This walkthrough follows a nanobody, a single-domain antibody fragment, as it is altered round by round against the phenylpyruvate tautomerase PptA of Ilumatobacter fluminis, a member of the 4-oxalocrotonate tautomerase family. No binding measurements support anything below: the structures and the outcomes are all computed.

The target sequence is: MPIANCFVRSDIGPIDVDRVVEVWSVVSGVADEEMTVNVVRGEQGGKRYAATASLTLPSLWSGDDVERLATGLSQALADATGAAADSILVITTLIPSGSVVEAGHLVHW

The starting binder is: EVQLVESGGGTVQPGGSLRLSCEVSGTEGKFFPGGWDRQAPGKQRELVATIGSKGRAKYADSVKGRFAISRDKDKNTVYLEMNNLKPEDTAVYYCDVLTYDAEEGELENSWGQGTQVTVSS

Predicted starting complex, target first:
């Protein structure tokens, strides 16, 4: 259940979201069926990035998996935007058991 | 090392058809989908078509309805079928793939040497 919410600066061209998922899956080693990538394009103020992403993960993921998922998402966004790697920001949040409702049910792990 | 060999180019009359092939080797289980770019003399390289690992194809507006990209996973080959060719399609066509080296943590684009397509009357 990796969830990536991505904000891409509006002057970047259209994003191939299917390519983002494919690259992310290969680089992280996590099946693409388990991933969701949302992309919104818009305006930024302050420090500028080609893309920023909030990566939400259940706390059950290993430290190695978390690292691969976060760095892999950064690489996938750099590929999709054509931007330099230093203009991509990924922030990861681990959420505790009992903080997810899926298919109408509270999820525990 | 990833290697790409394009073939199938040639000279045809306007309205003719060609099928380009790109054989990909050296991917060792980390094989990404590829695409075709082209570059005409004195012009910038432009994307022609891409195909994802699950078969989703995308095309430049200038070739939609005339070109079809496909892949054969068993033969590690990407194809570009070009129909109703026009003089403006004259270019060197390059195949490309994206690969990932897990040991080095590197994502890499690889390109072939290109195959010439000439459409003349």
């Amino acid at each position: 259940m990796p969830i990536a919410n991505c904000f891409v600066r509006s002057d970047i061209g259209p994003i191939d979201v299917d390519r983002v998922v494919e690259v992310w899956s290969v680089v992280s080693g996590v099946a693409d069926e388990e991933m969701t990538v949302n992309v919104v394009r818009g305006e930024q103020g302050g420090k500028r990035y080609a893309a920023t992403a909030s990566l939400t993960l259940p706390s059950l993921w290993s430290g190695d998996d978390v690292e691969r998922l976060a760095t892999g998402l950064s690489q996938a966004l750099a590929d999709a935007t054509g931007a330099a790697a230093d203009s991509i920001l990924v922030i990861t949040t681990l959420i505790p058991s009992g903080s997810v409702v899926e298919a109408g049910h509270l999820v525990h792990w | 090392e990833v290697q790409l060999v394009e073939s199938g180019g040639g000279t045809v009359q306007p309205g003719g058809s060609l099928r380009l092939s790109c054989e990909v080797s050296g991917t060792e289980g980390k094989f990404f989908p590829g695409g075709w770019d082209r570059q005409a003399p004195g012009k910038q390289r432009e994307l022609v078509a891409t195909i994802g690992s699950k078969g989703r194809a995308k095309y430049a507006d200038s070739v939609k309805g005339r070109f079809a990209i496909s892949r054969d996973k068993d033969k590690n080959t990407v194809y570009l079928e070009m129909n109703n060719l026009k003089p403006e399609d004259t270019a060197v066509y390059y195949c490309d793939v994206l690969t990932y080296d897990a040991e080095e943590g590197e994502l890499e684009n690889s390109w072939g040497q290109g195959t010439q397509v000439t459409v003349s009357s």

Residues in both chains are numbered sequentially from the first one shown. The nanobody sits mainly on target helices. Valines V23, V26 and V27 offer a greasy surface, while D16, D18, E22, D32 and E33 supply negative charge around it; Q75 lies on another helix. In the starting model, binder F32 in CDR1 rests against V23 and V26, and Y100 and L107 in CDR3 cover V26, V27 and V23 between them. In CDR2, K54, R56 and K58 form salt bridges with D32, D18 and D16, and S53 hydrogen-bonds to E22 through both its backbone and its side chain. Each round is compared with the working design, the best found up to that point.

Binding to the target under R56S and L98G, the first round's mutations, is predicted to be impaired, so the working design stays as it is. In CDR2, R56 pairs with target D18; L98, in CDR3, lies only at the edge of R19, V23 and D79. Serine has no charge to offer D18, and glycine has no side chain to offer the helix, which may explain the loss. The variant's own placement is too uncertain to check this, or to divide the blame.

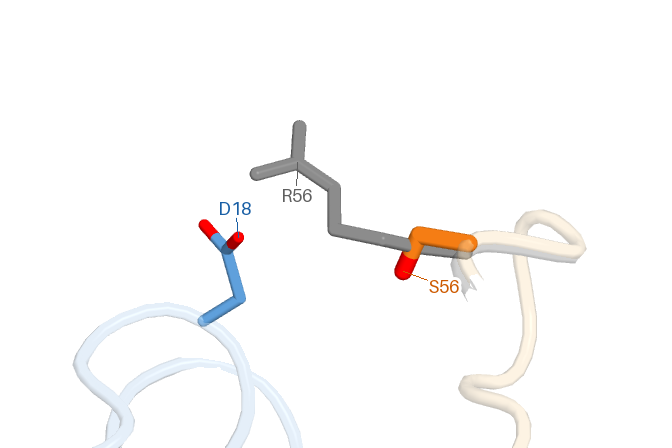
R56S near target D18, with the variant laid onto the earlier design's pose; the old side chain is gray, the new one orange and the target blue. Here and below, any dashes link polar atoms that lie close in one sampled model; the description keeps to bonds found in a majority of the models.

Carrying R56K, Y100H and G105Y, the binder is predicted to bind worse than the working design, and none of the three is kept. Y100 lies over target V26 and V27, while G105, also in CDR3, only grazes Q75. Histidine is smaller and more polar than tyrosine, so it may cover the valines less well. R56K at least preserves the positive charge facing D18. With no dependable model of the variant, the individual effects remain unknown.

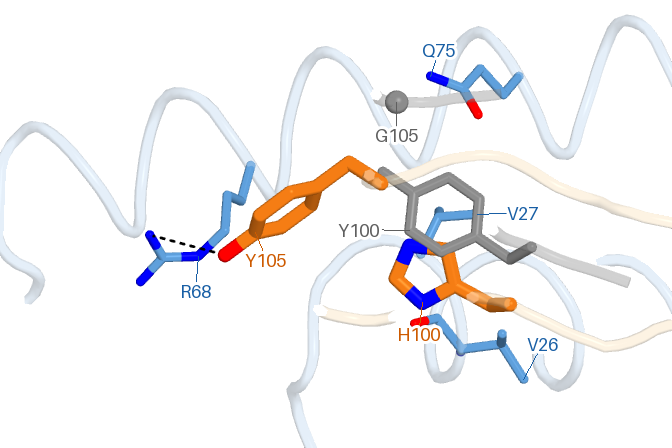
Y100H and G105Y in CDR3, with target residues V26, V27, R68 and Q75.

The modeled complex suggests that R56Y with Y100M, versus the working design, loosens binding to the target; both mutations are dropped. Tyrosine at 56 gives up the positive charge that pairs with D18. Methionine at 100 is still greasy but loses the aromatic ring lying over V26 and V27. Either change could contribute, though the variant's position is not predicted reliably enough to say which matters.

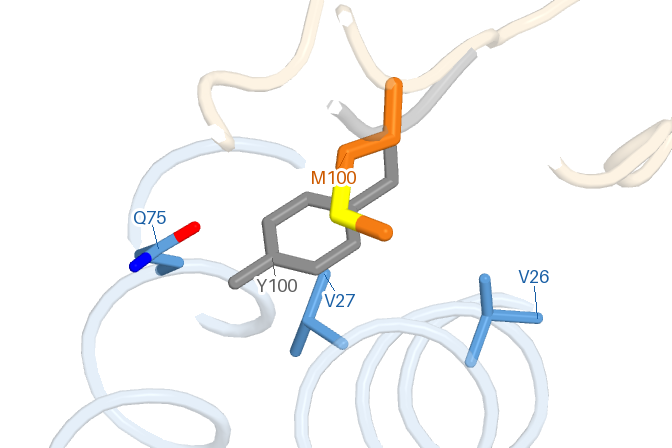
Y100M in CDR3, beside target V26, V27 and Q75.

Binding to the target under F32V and R56K is predicted to be preserved at about the same level, and the working design does not change. V32 still touches V23 and V26 and now reaches E22 as well, so a smaller greasy side chain can serve here. K56 makes no lasting contact with the target, and K54 loses its salt bridge to D32, yet the prediction hardly moves. S53 gains contact with E22, while Y100 lets go of V26. One reading is that these gains and losses offset each other.

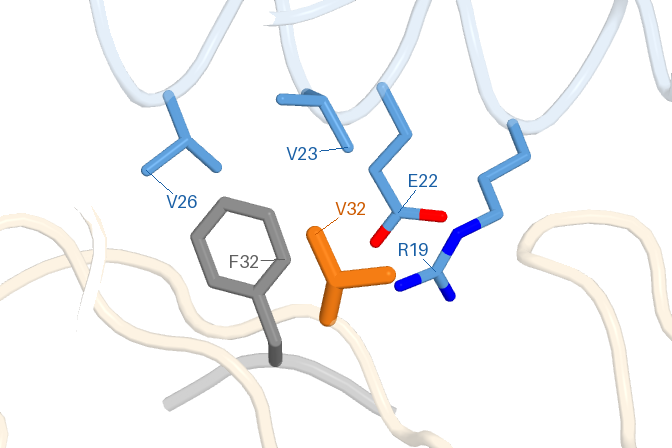
F32V in CDR1, facing target R19, E22, V23 and V26.

Carrying F32I, S53R and N109Q, the binder is predicted to bind about as well as the working design, so none is adopted. I32 keeps the greasy contact with V23 and V26 and adds E22. R53 keeps its backbone hydrogen bond to E22 and lays its longer side chain against E22 and V26, in place of serine's side-chain hydrogen bond. Q109, in CDR3, loses N109's slight contact with R19, and Y100 no longer touches V26. Again, new contacts may simply be paying for lost ones.

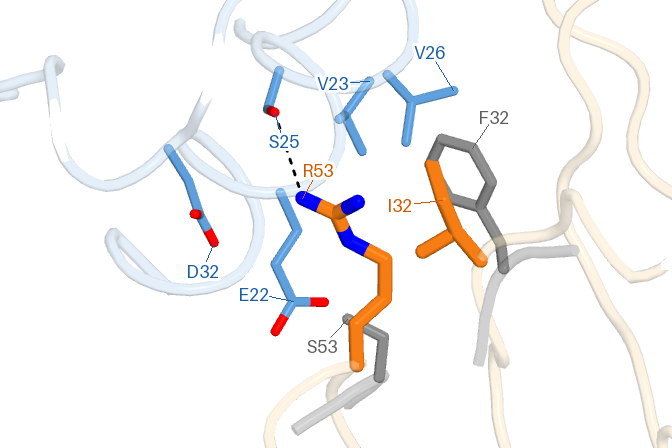
F32I and S53R, with target E22, V23, S25, V26 and D32.

The modeled complex suggests that S53T with Y100F, versus the working design, does not appreciably change binding to the target, and the original residues stay. T53 holds E22 through its backbone but loses the side-chain hydrogen bond. F100 still lies against V27 but not V26. Phenylalanine keeps tyrosine's aromatic ring without its hydroxyl, so the ring may be the more important part of this side chain.

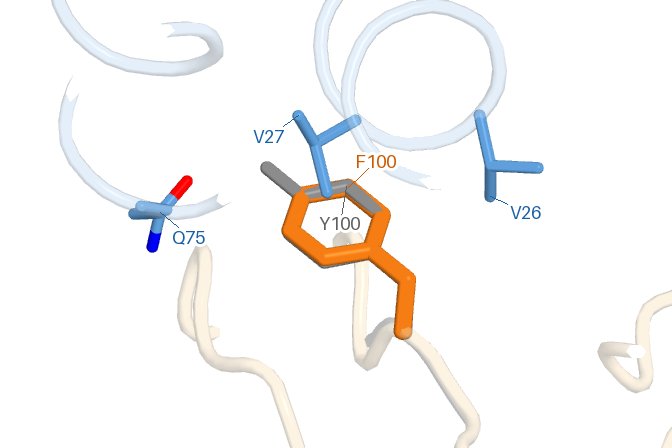
Y100F in CDR3, against target V26, V27 and Q75.

Binding to the target under S53G, G105N and L107P is predicted to be impaired, and the working design carries on without them. Glycine removes the side chain that S53 uses to hydrogen-bond E22. At 107, leucine rests on V23; proline is smaller and stiffens the backbone, which could disturb the CDR3 loop. G105N alters a position that has only marginal contact with Q75. The variant has no trustworthy modeled placement, so the three effects cannot be separated.

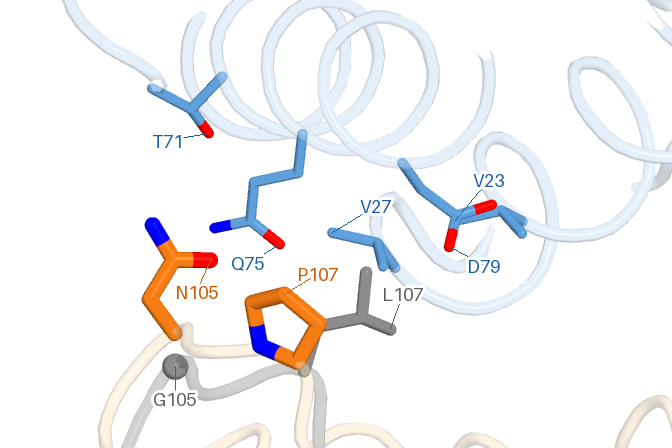
L107P and G105N laid onto the earlier design's pose, with target V23, V27, T71, Q75 and D79.

Carrying F32Y, S53G and Y100M, the binder is predicted to bind worse than the working design, and all three are set aside. F32Y puts a polar hydroxyl on a ring that faces V23 and V26, S53G again strips away a hydrogen-bonding side chain, and Y100M again gives up an aromatic one. Any of these could hurt, but the model does not place this variant clearly enough to choose among them.

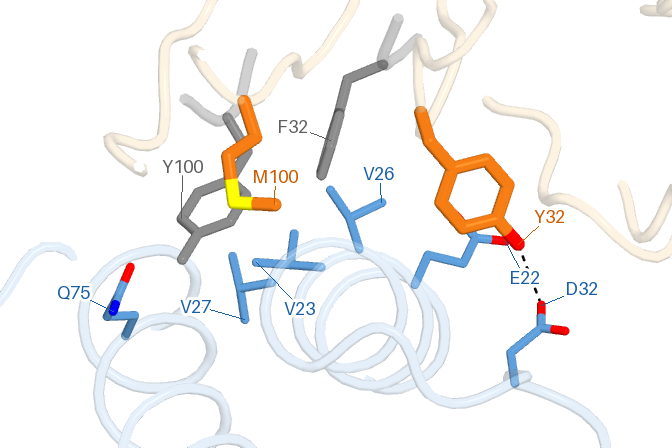
F32Y and Y100M, with target E22, V23, V26, V27, D32 and Q75.

The modeled complex suggests that P33I with G52F, versus the working design, tightens binding to the target by a large margin, and both mutations are carried forward. P33 in CDR1 and G52 in CDR2 each have only a glancing contact with E22 beforehand. Afterwards I33 lies against R19 and E22, and F52 spreads over D18, R19 and E22. The likely reason is added side-chain surface where there was little, covering the carbon chains of these charged residues. The two arrive together, so their shares are unknown.

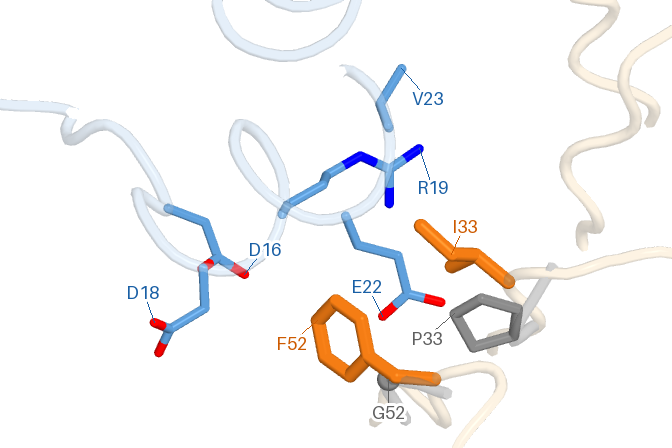
P33I and G52F, covering target D16, D18, R19, E22 and V23.

Binding to the target under F32L and K54M is predicted to be impaired, so the new working design is retained. In it, F32 touches E22 as well as V23 and V26, and K54 forms salt bridges with both D32 and E33. L32 keeps only a faint contact with V26, and the uncharged M54 lies against target R68 instead. The whole binder also settles in a different pose. Losing a positive charge opposite two acids is a plausible cause, but the shifted pose prevents a clean comparison.

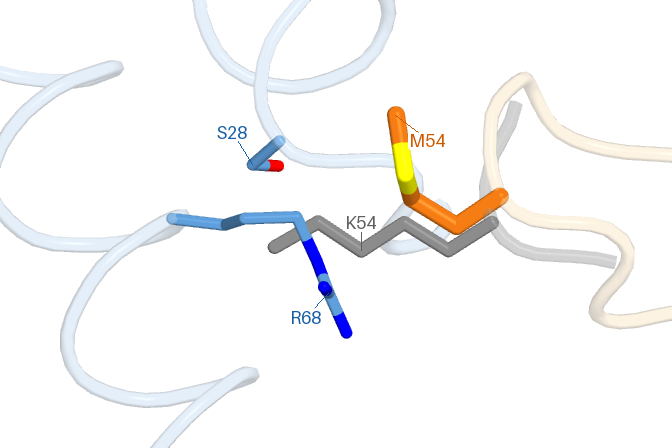
K54M near target S28 and R68, with the old binder laid onto the new pose.

Carrying S53T and G105N, the binder is predicted to bind about as well as the working design, which remains unchanged. T53 keeps the backbone hydrogen bond to E22 but not the side-chain one. N105 preserves the backbone hydrogen bond that G105 now makes to Q75, and the side chain of Y100 gains one to the backbone of V27. That gain may compensate for the loss at 53.

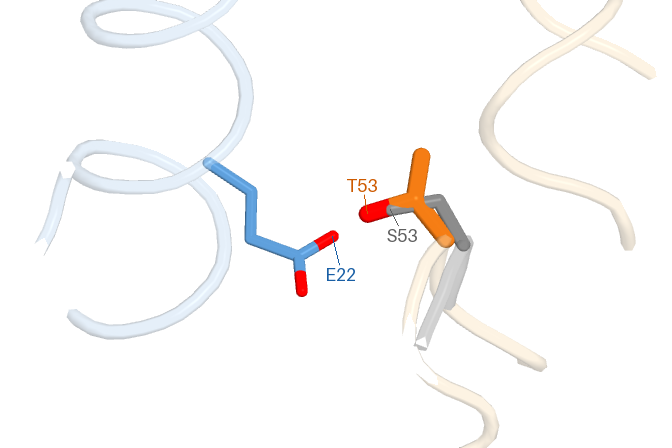
S53T in CDR2, beside target E22.

The modeled complex suggests that R56H with G105D, versus the working design, tightens binding to the target, and both become part of it. H56 gives up the salt bridge and keeps only a light touch on D18, so the contacts there do not explain the gain. D105 replaces a backbone hydrogen bond to Q75 with one from its side chain. That polar match may help, but neither mutation is tested alone.

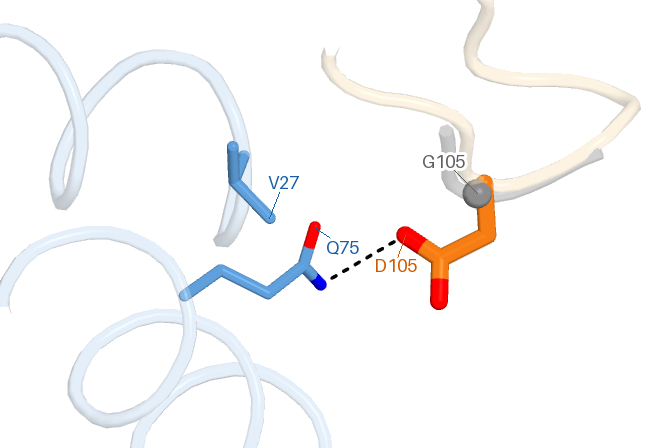
G105D in CDR3, reaching target Q75 near V27.

Binding to the target under K30I, F31K and H56K is predicted to be greatly impaired, and the working design keeps its own residues. K56 does form a salt bridge with D18, and L107 gains contact with V27. But K31 now lies against V26, while its neighbor F32 loses E22, V23 and V26 altogether. A charged side chain beside greasy V26, at the expense of an aromatic one, is a likely source of the harm, though the three mutations are not separated. K30 makes no lasting contact before or after.

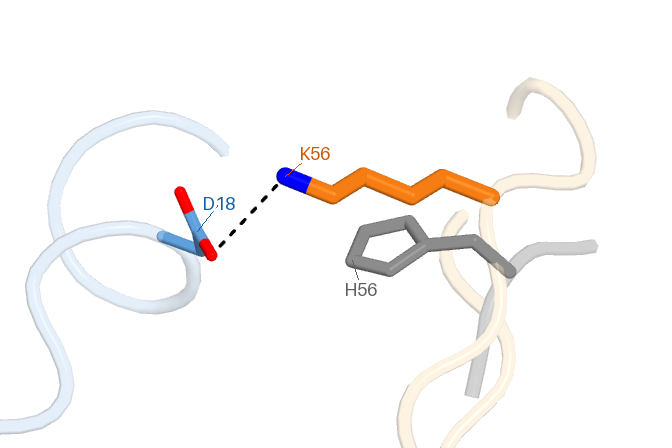
H56K in CDR2, facing target D18.

Carrying S53R, H56K and N109Q, the binder is predicted to bind better than the working design, and all three are carried forward. R53 retains the backbone hydrogen bond to E22, adds a salt bridge with it, lies along E22 and V26, and hydrogen-bonds S25. K56 regains a salt bridge with D18, Q109 hydrogen-bonds R19, and L107 extends to V27. Positive charge opposite E22 and D18 suits this acidic region, but the gain belongs to the set.

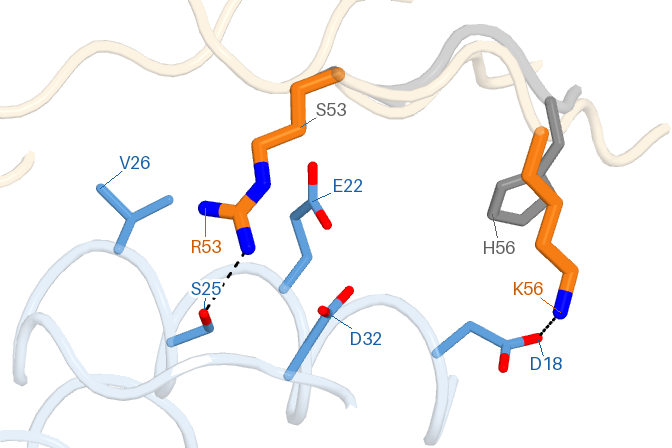
S53R and H56K in CDR2, among target D18, E22, S25, V26 and D32.

The modeled complex suggests that I33V with R53K, versus the working design, loosens binding to the target, so I33 and R53 stay. V33 is shorter than isoleucine and has only slight contact with R19 and E22. K53 keeps the backbone hydrogen bond to E22 but loses the salt bridge, the contact with V26 and the hydrogen bond to S25. Losing reach at both positions could account for the result; positive charge at 53 is evidently not the whole story.

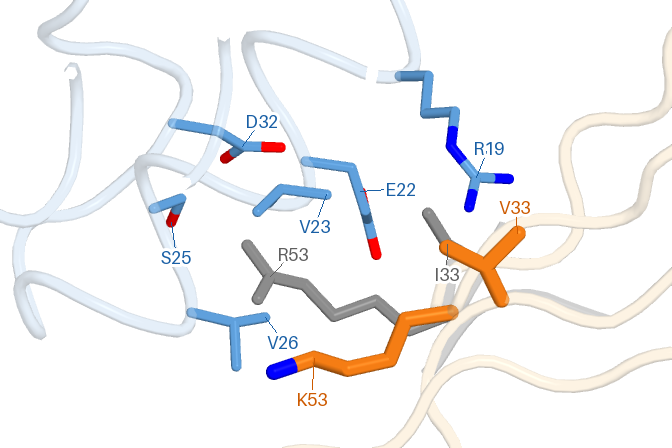
I33V and R53K, with target R19, E22, V23, S25, V26 and D32.

Binding to the target under G34L and K56R is predicted to be greatly impaired, and neither is accepted. R56 keeps the salt bridge with D18 and even adds contact along it, so that interaction does not explain the drop. G34, in CDR1, touches no target residue before or after the change. Leucine is far bulkier than glycine and may disturb the binder's own packing, but the listed contacts cannot confirm it.

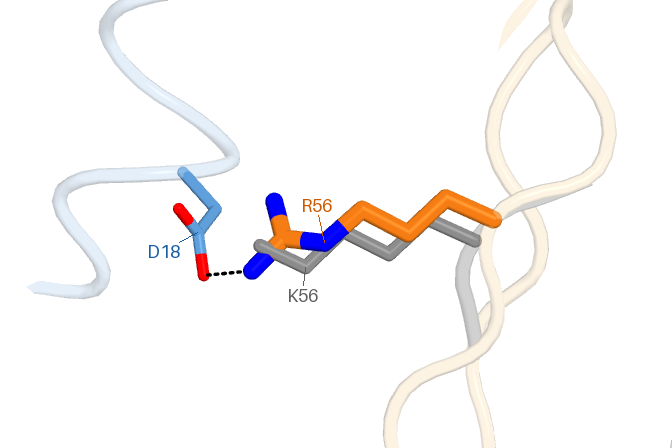
K56R in CDR2, opposite target D18.

Carrying F32L and L98I, the binder is predicted to bind far worse than the working design, which stands. L32 holds V26 but loses E22 and V23. I98 lies against R19, where L98 had only light contact with R19, V23 and D79. Elsewhere, K58 loses its contact along D18 and Q109 its hydrogen bond to R19. Leucine lacks phenylalanine's flat ring and appears to cover this patch less fully, though L98I may share the blame.

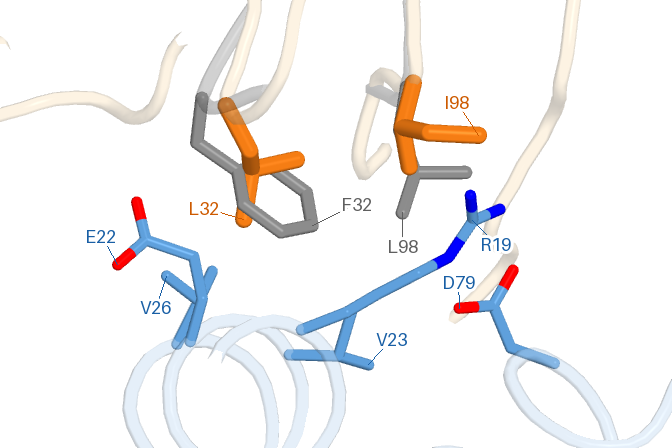
F32L and L98I, facing target R19, E22, V23, V26 and D79.

The modeled complex suggests that F32R with L107Q, versus the working design, greatly loosens binding to the target, and both are rejected. F32 covers E22, V23 and V26, while L107 lies against V23, V27 and Q75. Arginine and glutamine would place charge and polarity against the valines, a poor match that probably contributes. The variant's pose is unreliable, so its actual contacts are unknown.

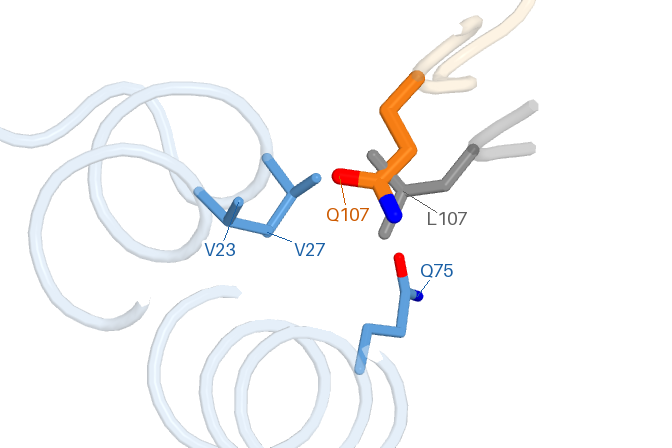
L107Q in CDR3, beside target V23, V27 and Q75.

Binding to the target under K30I, F32I and G34A is predicted to be preserved at about the same level, so the working design is left alone. I32 retains all of F32's contacts, and I30 gains V26. In exchange, I33 and R53 lose their contact along E22, and L107 loses V27. Greasy gains and losses may roughly balance. A34, like G34, does not reach the target.

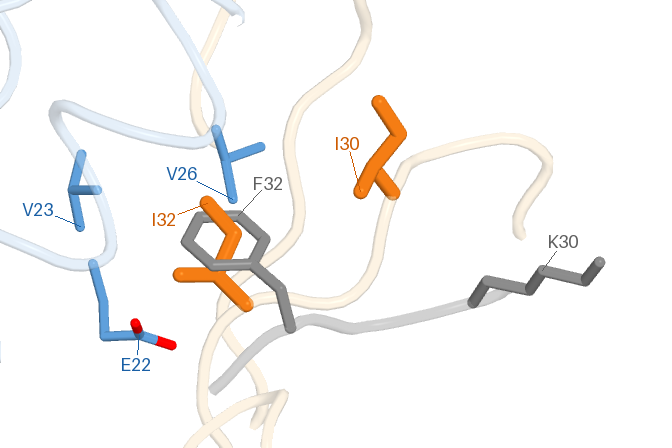
K30I and F32I in CDR1, with target E22, V23 and V26.

The best design overall is therefore the one formed when S53R, H56K and N109Q joined P33I, G52F and G105D. It is predicted to bind far better than the starting nanobody, and its modeled interface is well defined.

Its sequence is: EVQLVESGGGTVQPGGSLRLSCEVSGTEGKFFIGGWDRQAPGKQRELVATIFRKGKAKYADSVKGRFAISRDKDKNTVYLEMNNLKPEDTAVYYCDVLTYDAEEDELEQSWGQGTQVTVSS

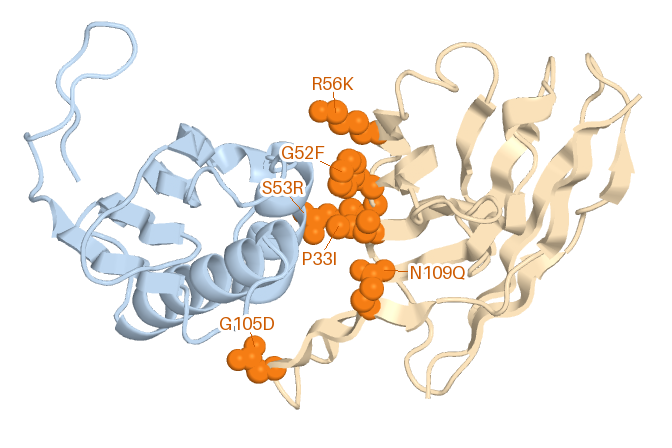
The whole final complex, with the target pale blue, the binder pale orange and the side chains that differ from the start shown as orange spheres.

What does this target want from a binder? The predictions favor a greasy center framed by positive charge. At 32, phenylalanine, isoleucine and valine all appear workable over V23 and V26, while the sets containing leucine, tyrosine or arginine fare worse. At 100, an aromatic side chain is the safer choice over V26 and V27: phenylalanine holds level, whereas histidine and methionine appear only in weaker combinations. Leucine at 107 suits V23 and V27, and sets with proline or glutamine there do poorly. Isoleucine at 33 and phenylalanine at 52 bring the largest predicted gain, as a pair, by covering R19 and E22.

Around that center, lysines at 54 and 58 face the acids D32, E33, D16 and D18, and only the first of these is tested, in a losing pair. Arginine at 53 is favored for its reach to E22, S25 and V26, although it brings no net gain in the early background; threonine is tolerated, while glycine and lysine appear in losing sets. Position 56 is more forgiving: a salt bridge with D18 is available to lysine or arginine, but losing it does not always cost binding. Aspartate at 105 and glutamine at 109 offer hydrogen bonds to Q75 and R19, with benefits seen only in combination.

The predictions advise against placing charge or extra polarity over the valines, trimming side chains that already cover the helix, or adding bulk at G34, where alanine passes but the set with leucine fails badly. Lysine at 31 also deserves caution, since F32 loses its contacts when it appears. Most of these lessons come from mutations made together, so each is best treated as a lead to test singly.